# Nanobody design against a DUF3806 domain-containing protein

The target is a DUF3806 domain-containing protein from *Maricaulis* sp.

Target sequence: MDHQSDQAGSDAGAEAGSIRDMNDADRAELDRLRAVLHDAAGLSNGNLPGWSDIDRIYAGVLEAGIDPEAPEPAMQVLESVSIGMGDLIVRDHGYDWVAVEADGEVLPAVAREQEEATAVIIPLEWISFHIDEGAEGTLEDLISGALAAMHGEE

Starting nanobody: EVQLVESGGGLVQPGGSLRLSCAASGRTYSIALMGWFRQAPGQEREFVALISVINDRTDYSDSAKGRFTISRDNAKNTVYLQMNSLKPEDTGVYFCAAQRWFRSEFDYWGQGTQVTVSS

Predicted complex (target, then binder):
């Protein structure tokens, strides 16, 4: 019996949904969020936001908080940060974008095959889980630590 | 999935106080906002108070401002509504609700707890 997981972080290969290649609609949504992030970062056109850019934006959202009367702008920025984090994981750690389908929802995820399993990170869920835990530190450091644990790297 | 369970409702005289609690369980990391709505008989459900999980920022309806206080415990699984200076107009069923990250609507609702303010 095959098992899939849509939980955040390091739970590769567990059951919860199905992994598929991204289609054009999925890629268009990533591009929309990339544009949101690019604008939030204040970058010139064409530059990919780096770890320092996404960490600055992430810290700003955490410090300001979410206005419960009008939460959508801050949530969209945070959503865009999660996609930027995924892009950097792809760039720096040999992951590829995939889509995870579960319960009628599509979640963008980054995946990398290992010897016996597929490592999957769902950036939106990873960030929300990290916020819930009250984890301190930059996204760069936290991701580096998580990837080291998953892959045995230093 | 998230489950919300309210408690603390009851009968109180005008001018009195009540403290409502809402305990969340399940995938609670998915929650970005929690809060309270109420519904009197024959009326539409109305917003009372909201709190966000980042920096515990709050928002109140006009009728709640100055009398009600929403708060969250350090474990982040329980939200409270302290209701002071209660009036007969506050009578109704109070529902706990939660909105997930990256959603535009409140997806999770408790079953409600009755608050009755009467002489």
């Amino acid at each position: 019996m095959d098992h899939q997981s849509d939980q955040a972080g390091s739970d590769a290969g567990a059951e919860a949904g199905s992994i598929r290649d991204m289609n054009d609609a999925d890629r268009a949504e990533l591009d929309r969020l990339r544009a949101v992030l690019h604008d939030a970062a204040g970058l010139s056109n064409g530059n990919l936001p780096g770890w320092s850019d996404i960490d600055r934006i992430y810290a700003g959202v955490l410090e300001a908080g979410i206005d419960p009367e009008a939460p959508e702008p801050a949530m969209q920025v945070l959503e865009s940060v999660s996609i930027g984090m995924g892009d950097l994981i792809v760039r720096d750690h040999g992951y590829d974008w995939v889509a995870v389908e579960a319960d009628g929802e599509v979640l963008p995820a980054v995946a990398r095959e290992q010897e016996e399993a597929t490592a999957v990170i769902i950036p939106l869920e990873w960030i929300s889980f990290h916020i819930d835990e009250g984890a301190e530190g930059t996204l760069e450091d936290l991701i580096s630590g998580a990837l080291a644990a998953m892959h045995g790297e230093e | 999935e998230v489950q919300l369970v309210e408690s603390g409702g009851g009968l109180v005289q005008p001018g009195g106080s009540l403290r409502l609690s809402c305990a969340a369980s399940g995938r609670t990391y998915s929650i970005a906002l929690m809060g309270w709505f109420r519904q009197a008989p024959g009326q539409e459900r109305e917003f009372v108070a909201l709190i966000s999980v980042i920096n515990d920022r709050t928002d109140y309806s006009d009728s709640a401002k100055g009398r009600f206080t929403i708060s969250r415990d350090n474990a982040k699984n329980t939200v409270y509504l302290q209701m002071n200076s209660l009036k007969p107009e506050d009578t109704g069923v109070y529902f706990c609700a939660a909105q997930r990250w990256f959603r535009s609507e409140f997806d999770y609702w408790g079953q409600g707890t009755q608050v009755t303010v009467s002489s």

Every structure and binding outcome here comes from computation, not from experiment.

## 1. L33W

In the binder's CDR1, Leu33 rests against target Pro68, Pro71 and Met75. Tryptophan is predicted to be severely damaging, so the starting design remains the running best. No reliable complex emerges, perhaps because the indole is too large for this nonpolar patch.

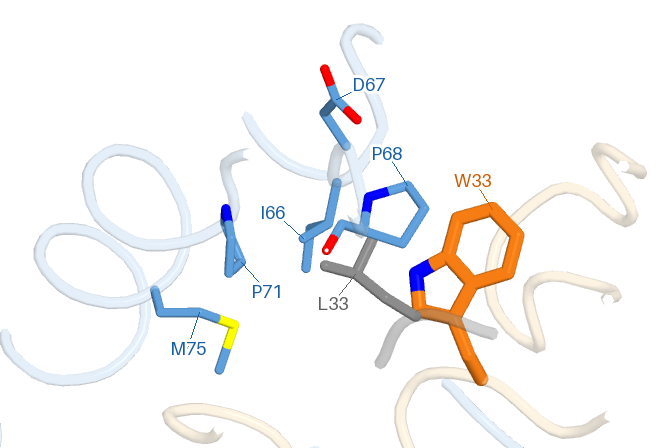
L33W beside target Pro68, Pro71 and Met75, with the old side chain gray, the new one orange and target residues blue. Throughout, dashed lines are the polar contacts of just the one model drawn; the description keeps to bonds found in a majority of the models.

## 2. T58I

Binder Thr58, in CDR2, only grazes target Pro68. Isoleucine ranks about the same and is not kept. It stays just as peripheral, so its extra hydrophobic surface probably goes unused.

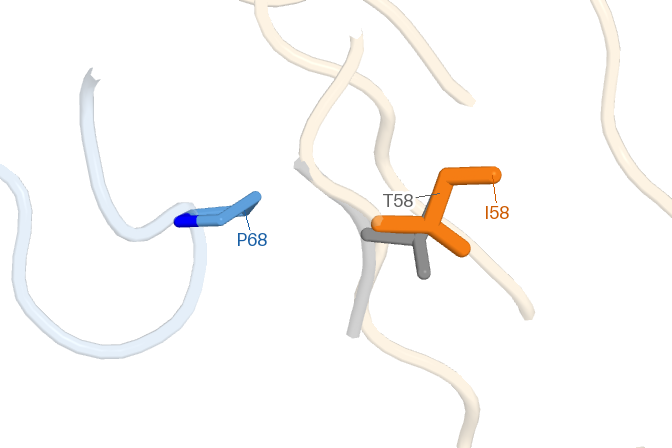
T58I near target Pro68.

## 3. L33Y

This step again replaces binder Leu33, next to target Pro68, Pro71 and Met75. Tyrosine comes out far behind in the prediction and is dropped. Its binding mode is uncertain; as with tryptophan, an aromatic ring may crowd a space that suits leucine.

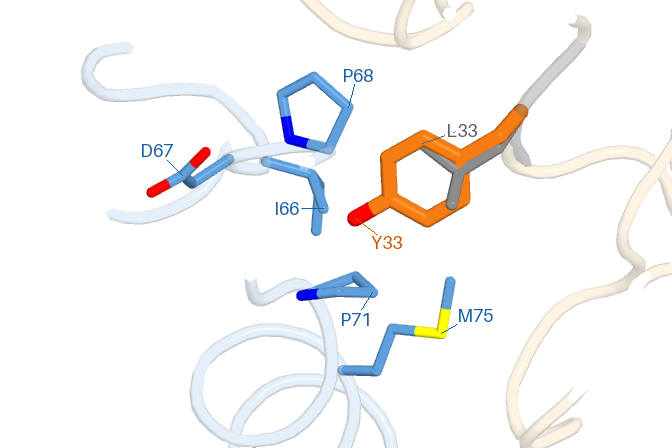
L33Y laid onto the earlier pose, with target Pro68, Pro71 and Met75.

## 4. I54F

Ile54 in CDR2 contacts target Leu62, Gly65, Ile66 and Ile131. Computed binding goes down with phenylalanine, and isoleucine stays. The ring loses target Ile66, while binder Ser52 and Asn55 lose their hydrogen bonds to the target backbone. The added bulk likely displaces the loop.

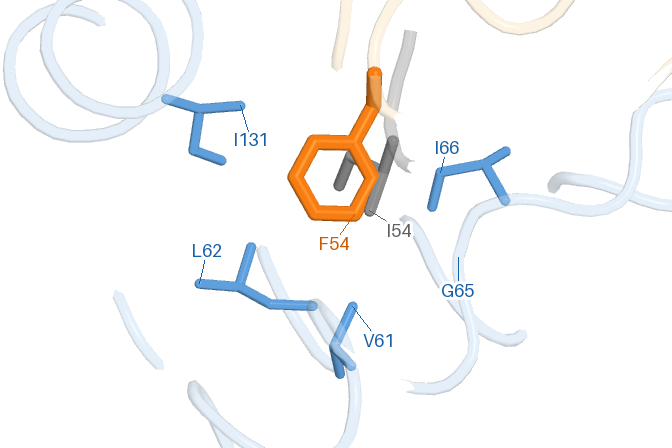
I54F among target Leu62, Gly65, Ile66 and Ile131.

## 5. Y29W+I54A+F102I

Binder Tyr29 (CDR1) lies against target Phe129 and Asp132, binder Ile54 against the patch around target Ile66, and binder Phe102 (CDR3) against target Leu78, Glu79 and Leu124. The combination ranks far worse and is discarded. It yields no dependable structure, and no single mutation can be blamed.

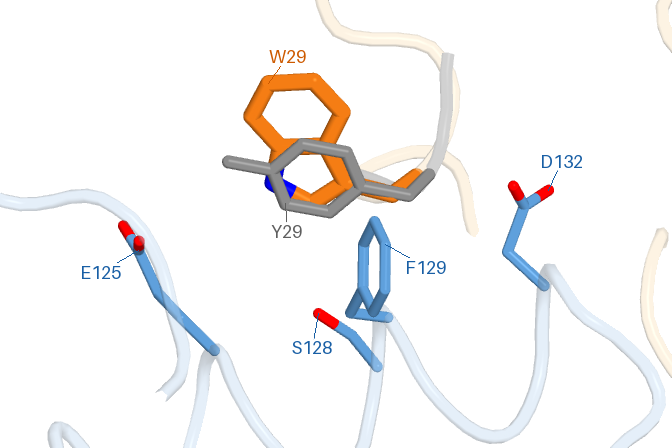
Y29W laid onto the earlier pose, with target Glu125, Phe129 and Asp132.

## 6. L50A

Leu50 in CDR2 leans on target Pro68. Alanine is predicted to be advantageous, and this variant becomes the running best. Ala50 hardly reaches the proline, so added contact does not explain the gain. A smaller side chain may let neighboring residues settle more comfortably.

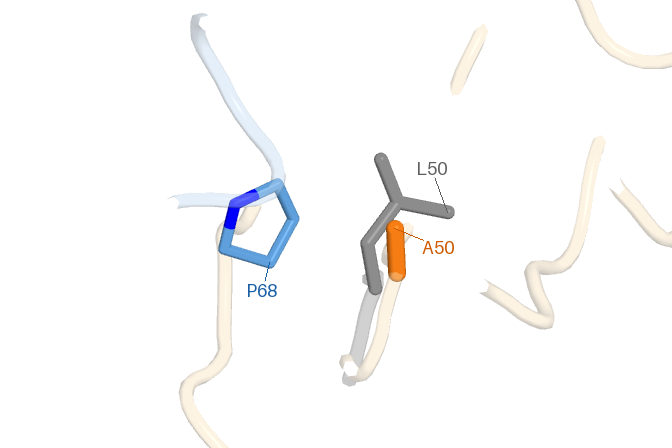
L50A next to target Pro68.

## 7. Y29W

In the running best, binder Tyr29 hydrogen-bonds to target Glu125 and touches Phe129 and Asp132. Tryptophan is predicted to be tolerated, with no gain, and is not adopted. It touches the same residues without the hydrogen bond, suggesting that either aromatic ring can cover this helical surface.

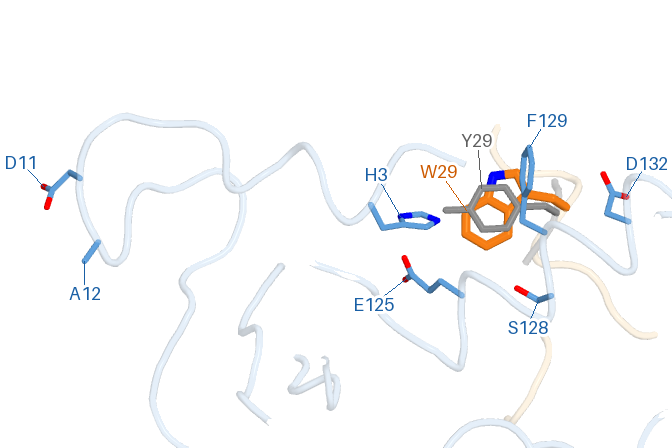
Y29W with target Glu125, Ser128, Phe129 and Asp132.

## 8. Y29G+I54P+F102I

These mutations replace binder Tyr29, Ile54 and Phe102, whose target partners include Phe129, Ile66 and Leu124, respectively. The variant is expected to be a weaker binder and is set aside.

Gly29 makes only a backbone hydrogen bond to target Ser128, Pro54 loses target Leu62 and Ile131, and Ile102 shifts to target Glu105 and Leu107. Lost packing plausibly outweighs the gains, which include a salt bridge from binder Arg27 to target Asp103.

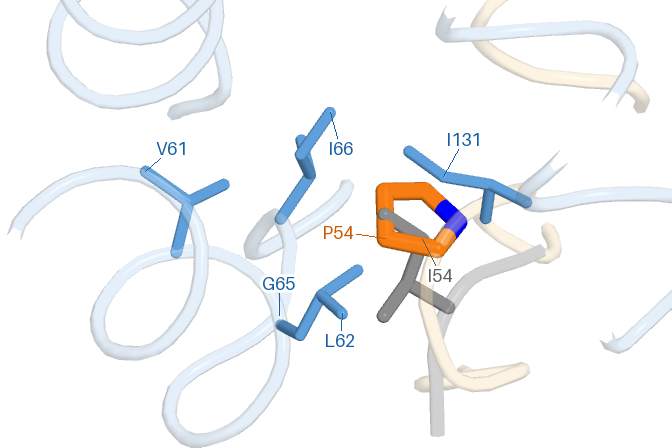
I54P among target Leu62, Gly65, Ile66 and Ile131.

## 9. I54N+R57I+F102L

Binder Ile54 and Phe102 meet the nonpolar patches around target Ile66 and Leu124. Arg57, in CDR2, runs along target Gly65 to Asp67 and hydrogen-bonds to the Ala64 backbone. Computed binding goes down sharply, leaving the running best unchanged. The variant cannot be placed reliably; a polar group on a greasy patch and a missing hydrogen-bond donor could both contribute.

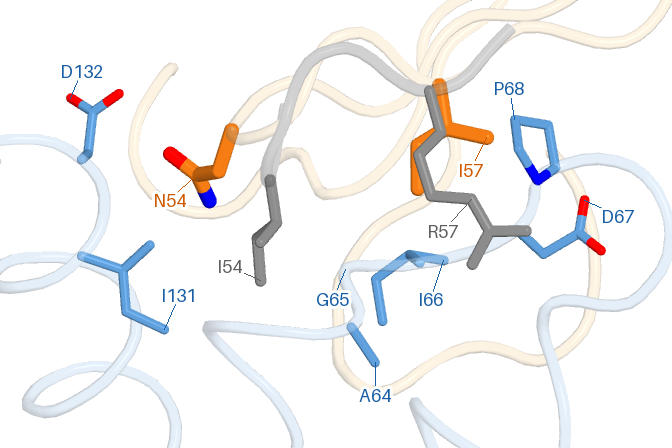
I54N and R57I with target Ala64 through Pro68, Ile131 and Asp132.

## 10. T28N+I51Y+F102E

Binder Thr28 (CDR1) and Ile51 (CDR2) only brush target Asp132 and Pro68, respectively, while binder Phe102 contacts target Leu78, Glu79 and Leu124. This set ranks far worse and is rejected. No trustworthy pose results. A carboxylate among leucines and beside another glutamate is a plausible liability, though its effect is not isolated.

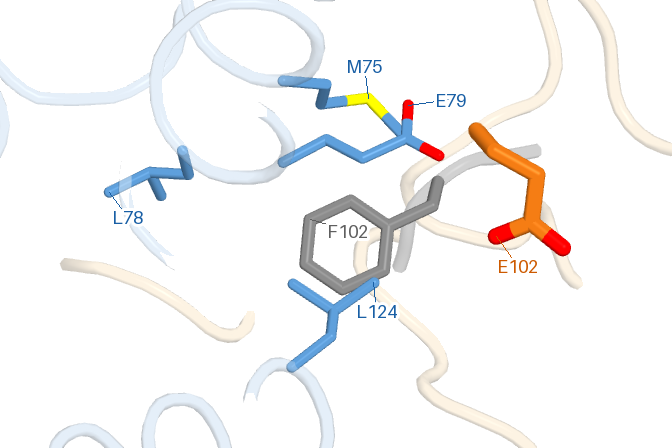
F102E with target Met75, Leu78, Glu79 and Leu124.

## 11. I54V+F102Y+Y108F

Binder Ile54 sits by target Ile66 and Ile131, binder Phe102 sits by target Leu78 and Leu124, and Tyr108 in CDR3 has no steady target contact. The combination comes out ahead in the prediction and joins L50A in the running best.

Val54 trades target Ile131 for Val61 and forms a backbone-to-backbone hydrogen bond with Ile66, perhaps because a shorter side chain lets the loop approach. Tyr102 touches target Glu79, Pro108 and Leu124, and its backbone hydrogen-bonds to Glu79. Elsewhere, binder Glu1 and Arg27 engage target Asp103, while binder Asn55 loses its bond to target Leu62. This step alone cannot divide the credit.

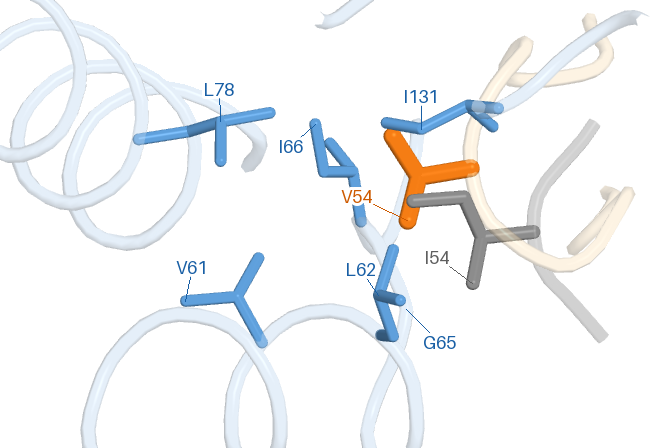
I54V among target Val61, Leu62, Gly65, Ile66 and Ile131.

## 12. Y102I

Binder Tyr102 contacts target Glu79, Pro108 and Leu124. Isoleucine comes out about level in the prediction, and tyrosine stays. Ile102 touches only target Glu105, but binder Val54 gains target Ile131 and binder Trp101 gains a hydrogen bond to target Ser128, which may compensate.

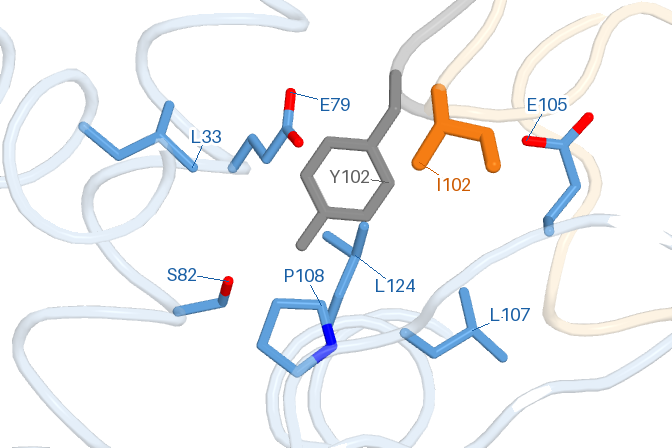
Y102I with target Glu79, Glu105, Pro108 and Leu124.

## 13. D59H

Asp59 in CDR2 touches target Pro68 and Glu69, putting like charges close together. Computed binding is essentially unchanged with histidine, which is not retained. His59 keeps these contacts without the negative charge, so the repulsion probably costs little.

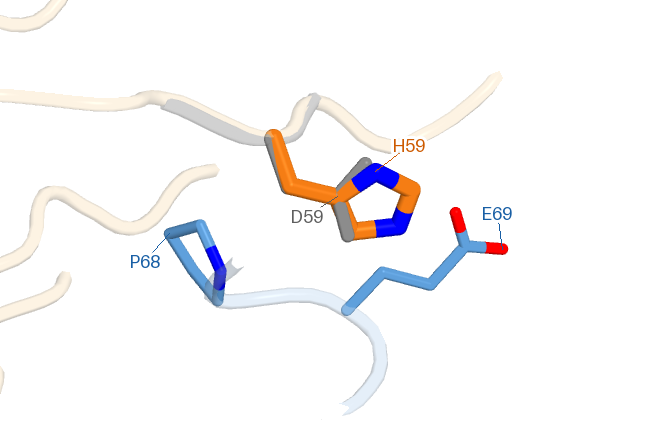
D59H beside target Pro68 and Glu69.

## 14. Y102F

This reversion removes the hydroxyl from binder Tyr102, which lies against target Glu79, Pro108 and Leu124. It ranks worse, so tyrosine is kept.

Phe102 gains target Met75 and Leu78 but loses Pro108 and the hydrogen bond to Glu79, and binder Glu1 and Arg27 let go of target Asp103. Since isoleucine is tolerated, the hydroxyl itself seems dispensable; phenylalanine may instead seat the binder less favorably.

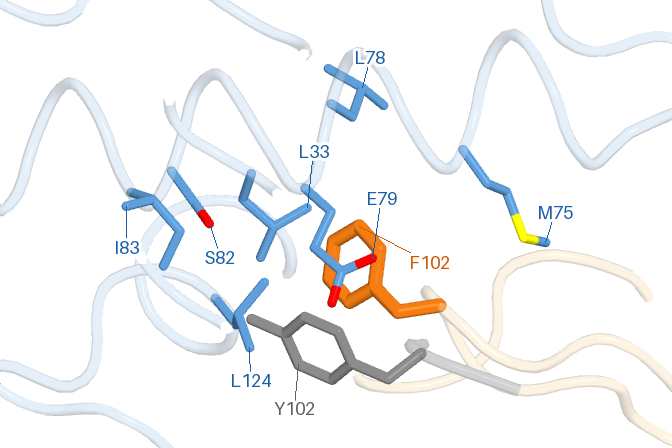
Y102F with target Met75, Leu78, Glu79 and Leu124.

## 15. R27Y

Arg27 in CDR1 forms salt bridges with target Asp103 and Glu125 and touches Ala102. The tyrosine variant is expected to be a much weaker binder and is dropped. Tyr27 reaches target Ala16 and hydrogen-bonds to Glu125, but a neutral ring apparently cannot replace a positive charge between these acids.

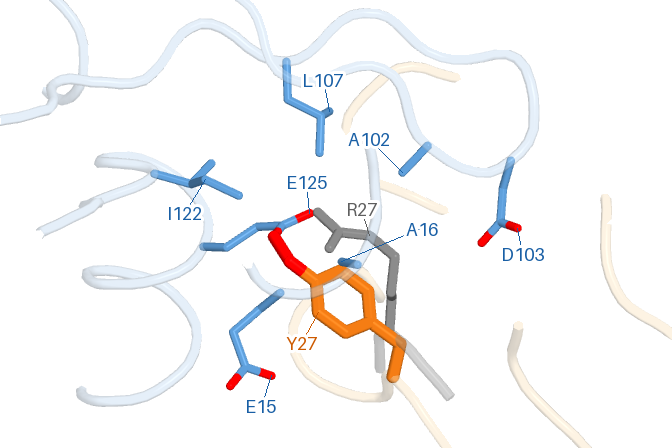
R27Y with target Ala16, Ala102, Asp103 and Glu125.

## 16. R100K

Arg100 in CDR3 forms a salt bridge with target Glu105. Lysine ranks about the same, and arginine remains. The bridge persists, suggesting that charge matters more here than the shape of the group carrying it.

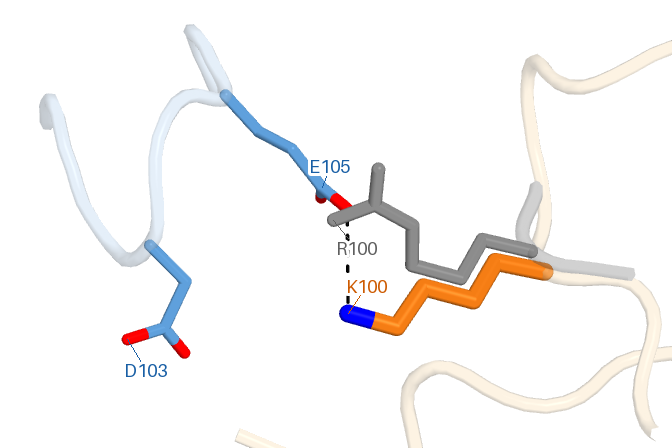
R100K near target Asp103 and Glu105.

## 17. Y29N+S52N+R57N

Binder Tyr29 covers the target helix from Glu125 to Asp132. In CDR2, Ser52 and Arg57 hydrogen-bond to the target backbone at Ile66 and Ala64, respectively, and the arginine also pairs with target Asp67. The mutations together are predicted to be highly damaging and are not kept. No credible complex is modelled. Losing a ring, enlarging the serine and removing a charge could each play a part.

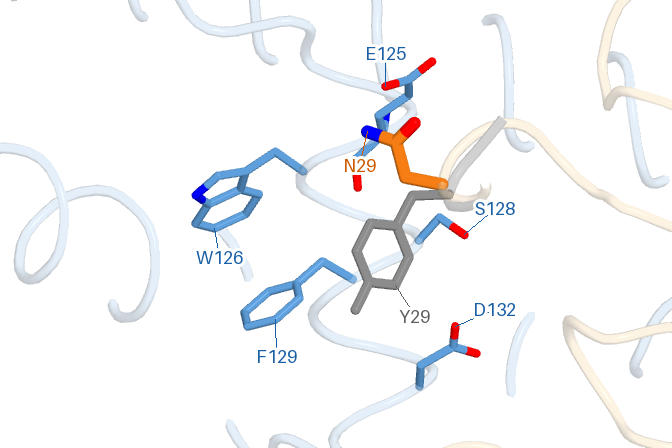
Y29N laid onto the earlier pose, with target Glu125, Ser128, Phe129 and Asp132.

## Final design and what the predictions favor

The overall best is the step 11 design, L50A+I54V+F102Y+Y108F, which ranks better than the start and has a confidently predicted interface.

Final sequence: EVQLVESGGGLVQPGGSLRLSCAASGRTYSIALMGWFRQAPGQEREFVAAISVVNDRTDYSDSAKGRFTISRDNAKNTVYLQMNSLKPEDTGVYFCAAQRWYRSEFDFWGQGTQVTVSS

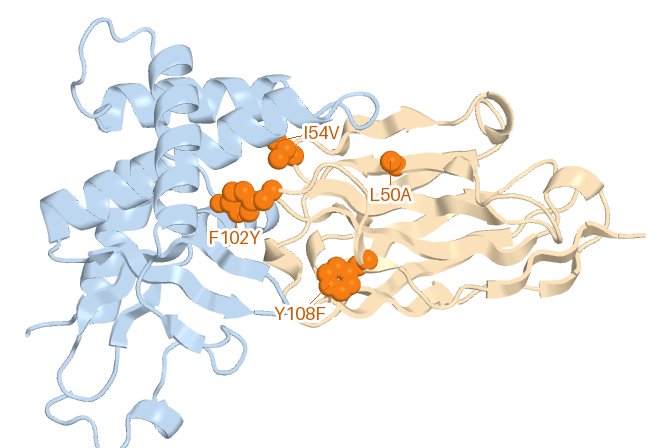
The final complex, with the target pale blue, the binder pale orange and side chains that differ from the start as orange spheres.

Against this acidic target, the predictions favor positive charges around a nonpolar center. Binder Arg27 pairs with target Asp103 and Glu125, and either arginine or lysine at binder position 100 pairs with target Glu105. Binder Trp101 and Arg103 supply further packing and charge pairing, though neither is varied.

Along the target stretch from Val61 to Pro71, modest size is favored in the binder: leucine at 33, alanine at 50 and valine or isoleucine at 54, with Ser52, Asn55 and Arg57 bonding to the target backbone. Binder position 29 accepts tyrosine or tryptophan, and in the final background position 102 accepts tyrosine or isoleucine, with phenylalanine ranking worse.

The predictions argue against aromatic rings at binder positions 33 and 54, and against trading Arg27 for a neutral ring. Combinations that put asparagine or glutamate at packing positions 29, 54 or 102 also fare poorly, although their individual effects remain unresolved.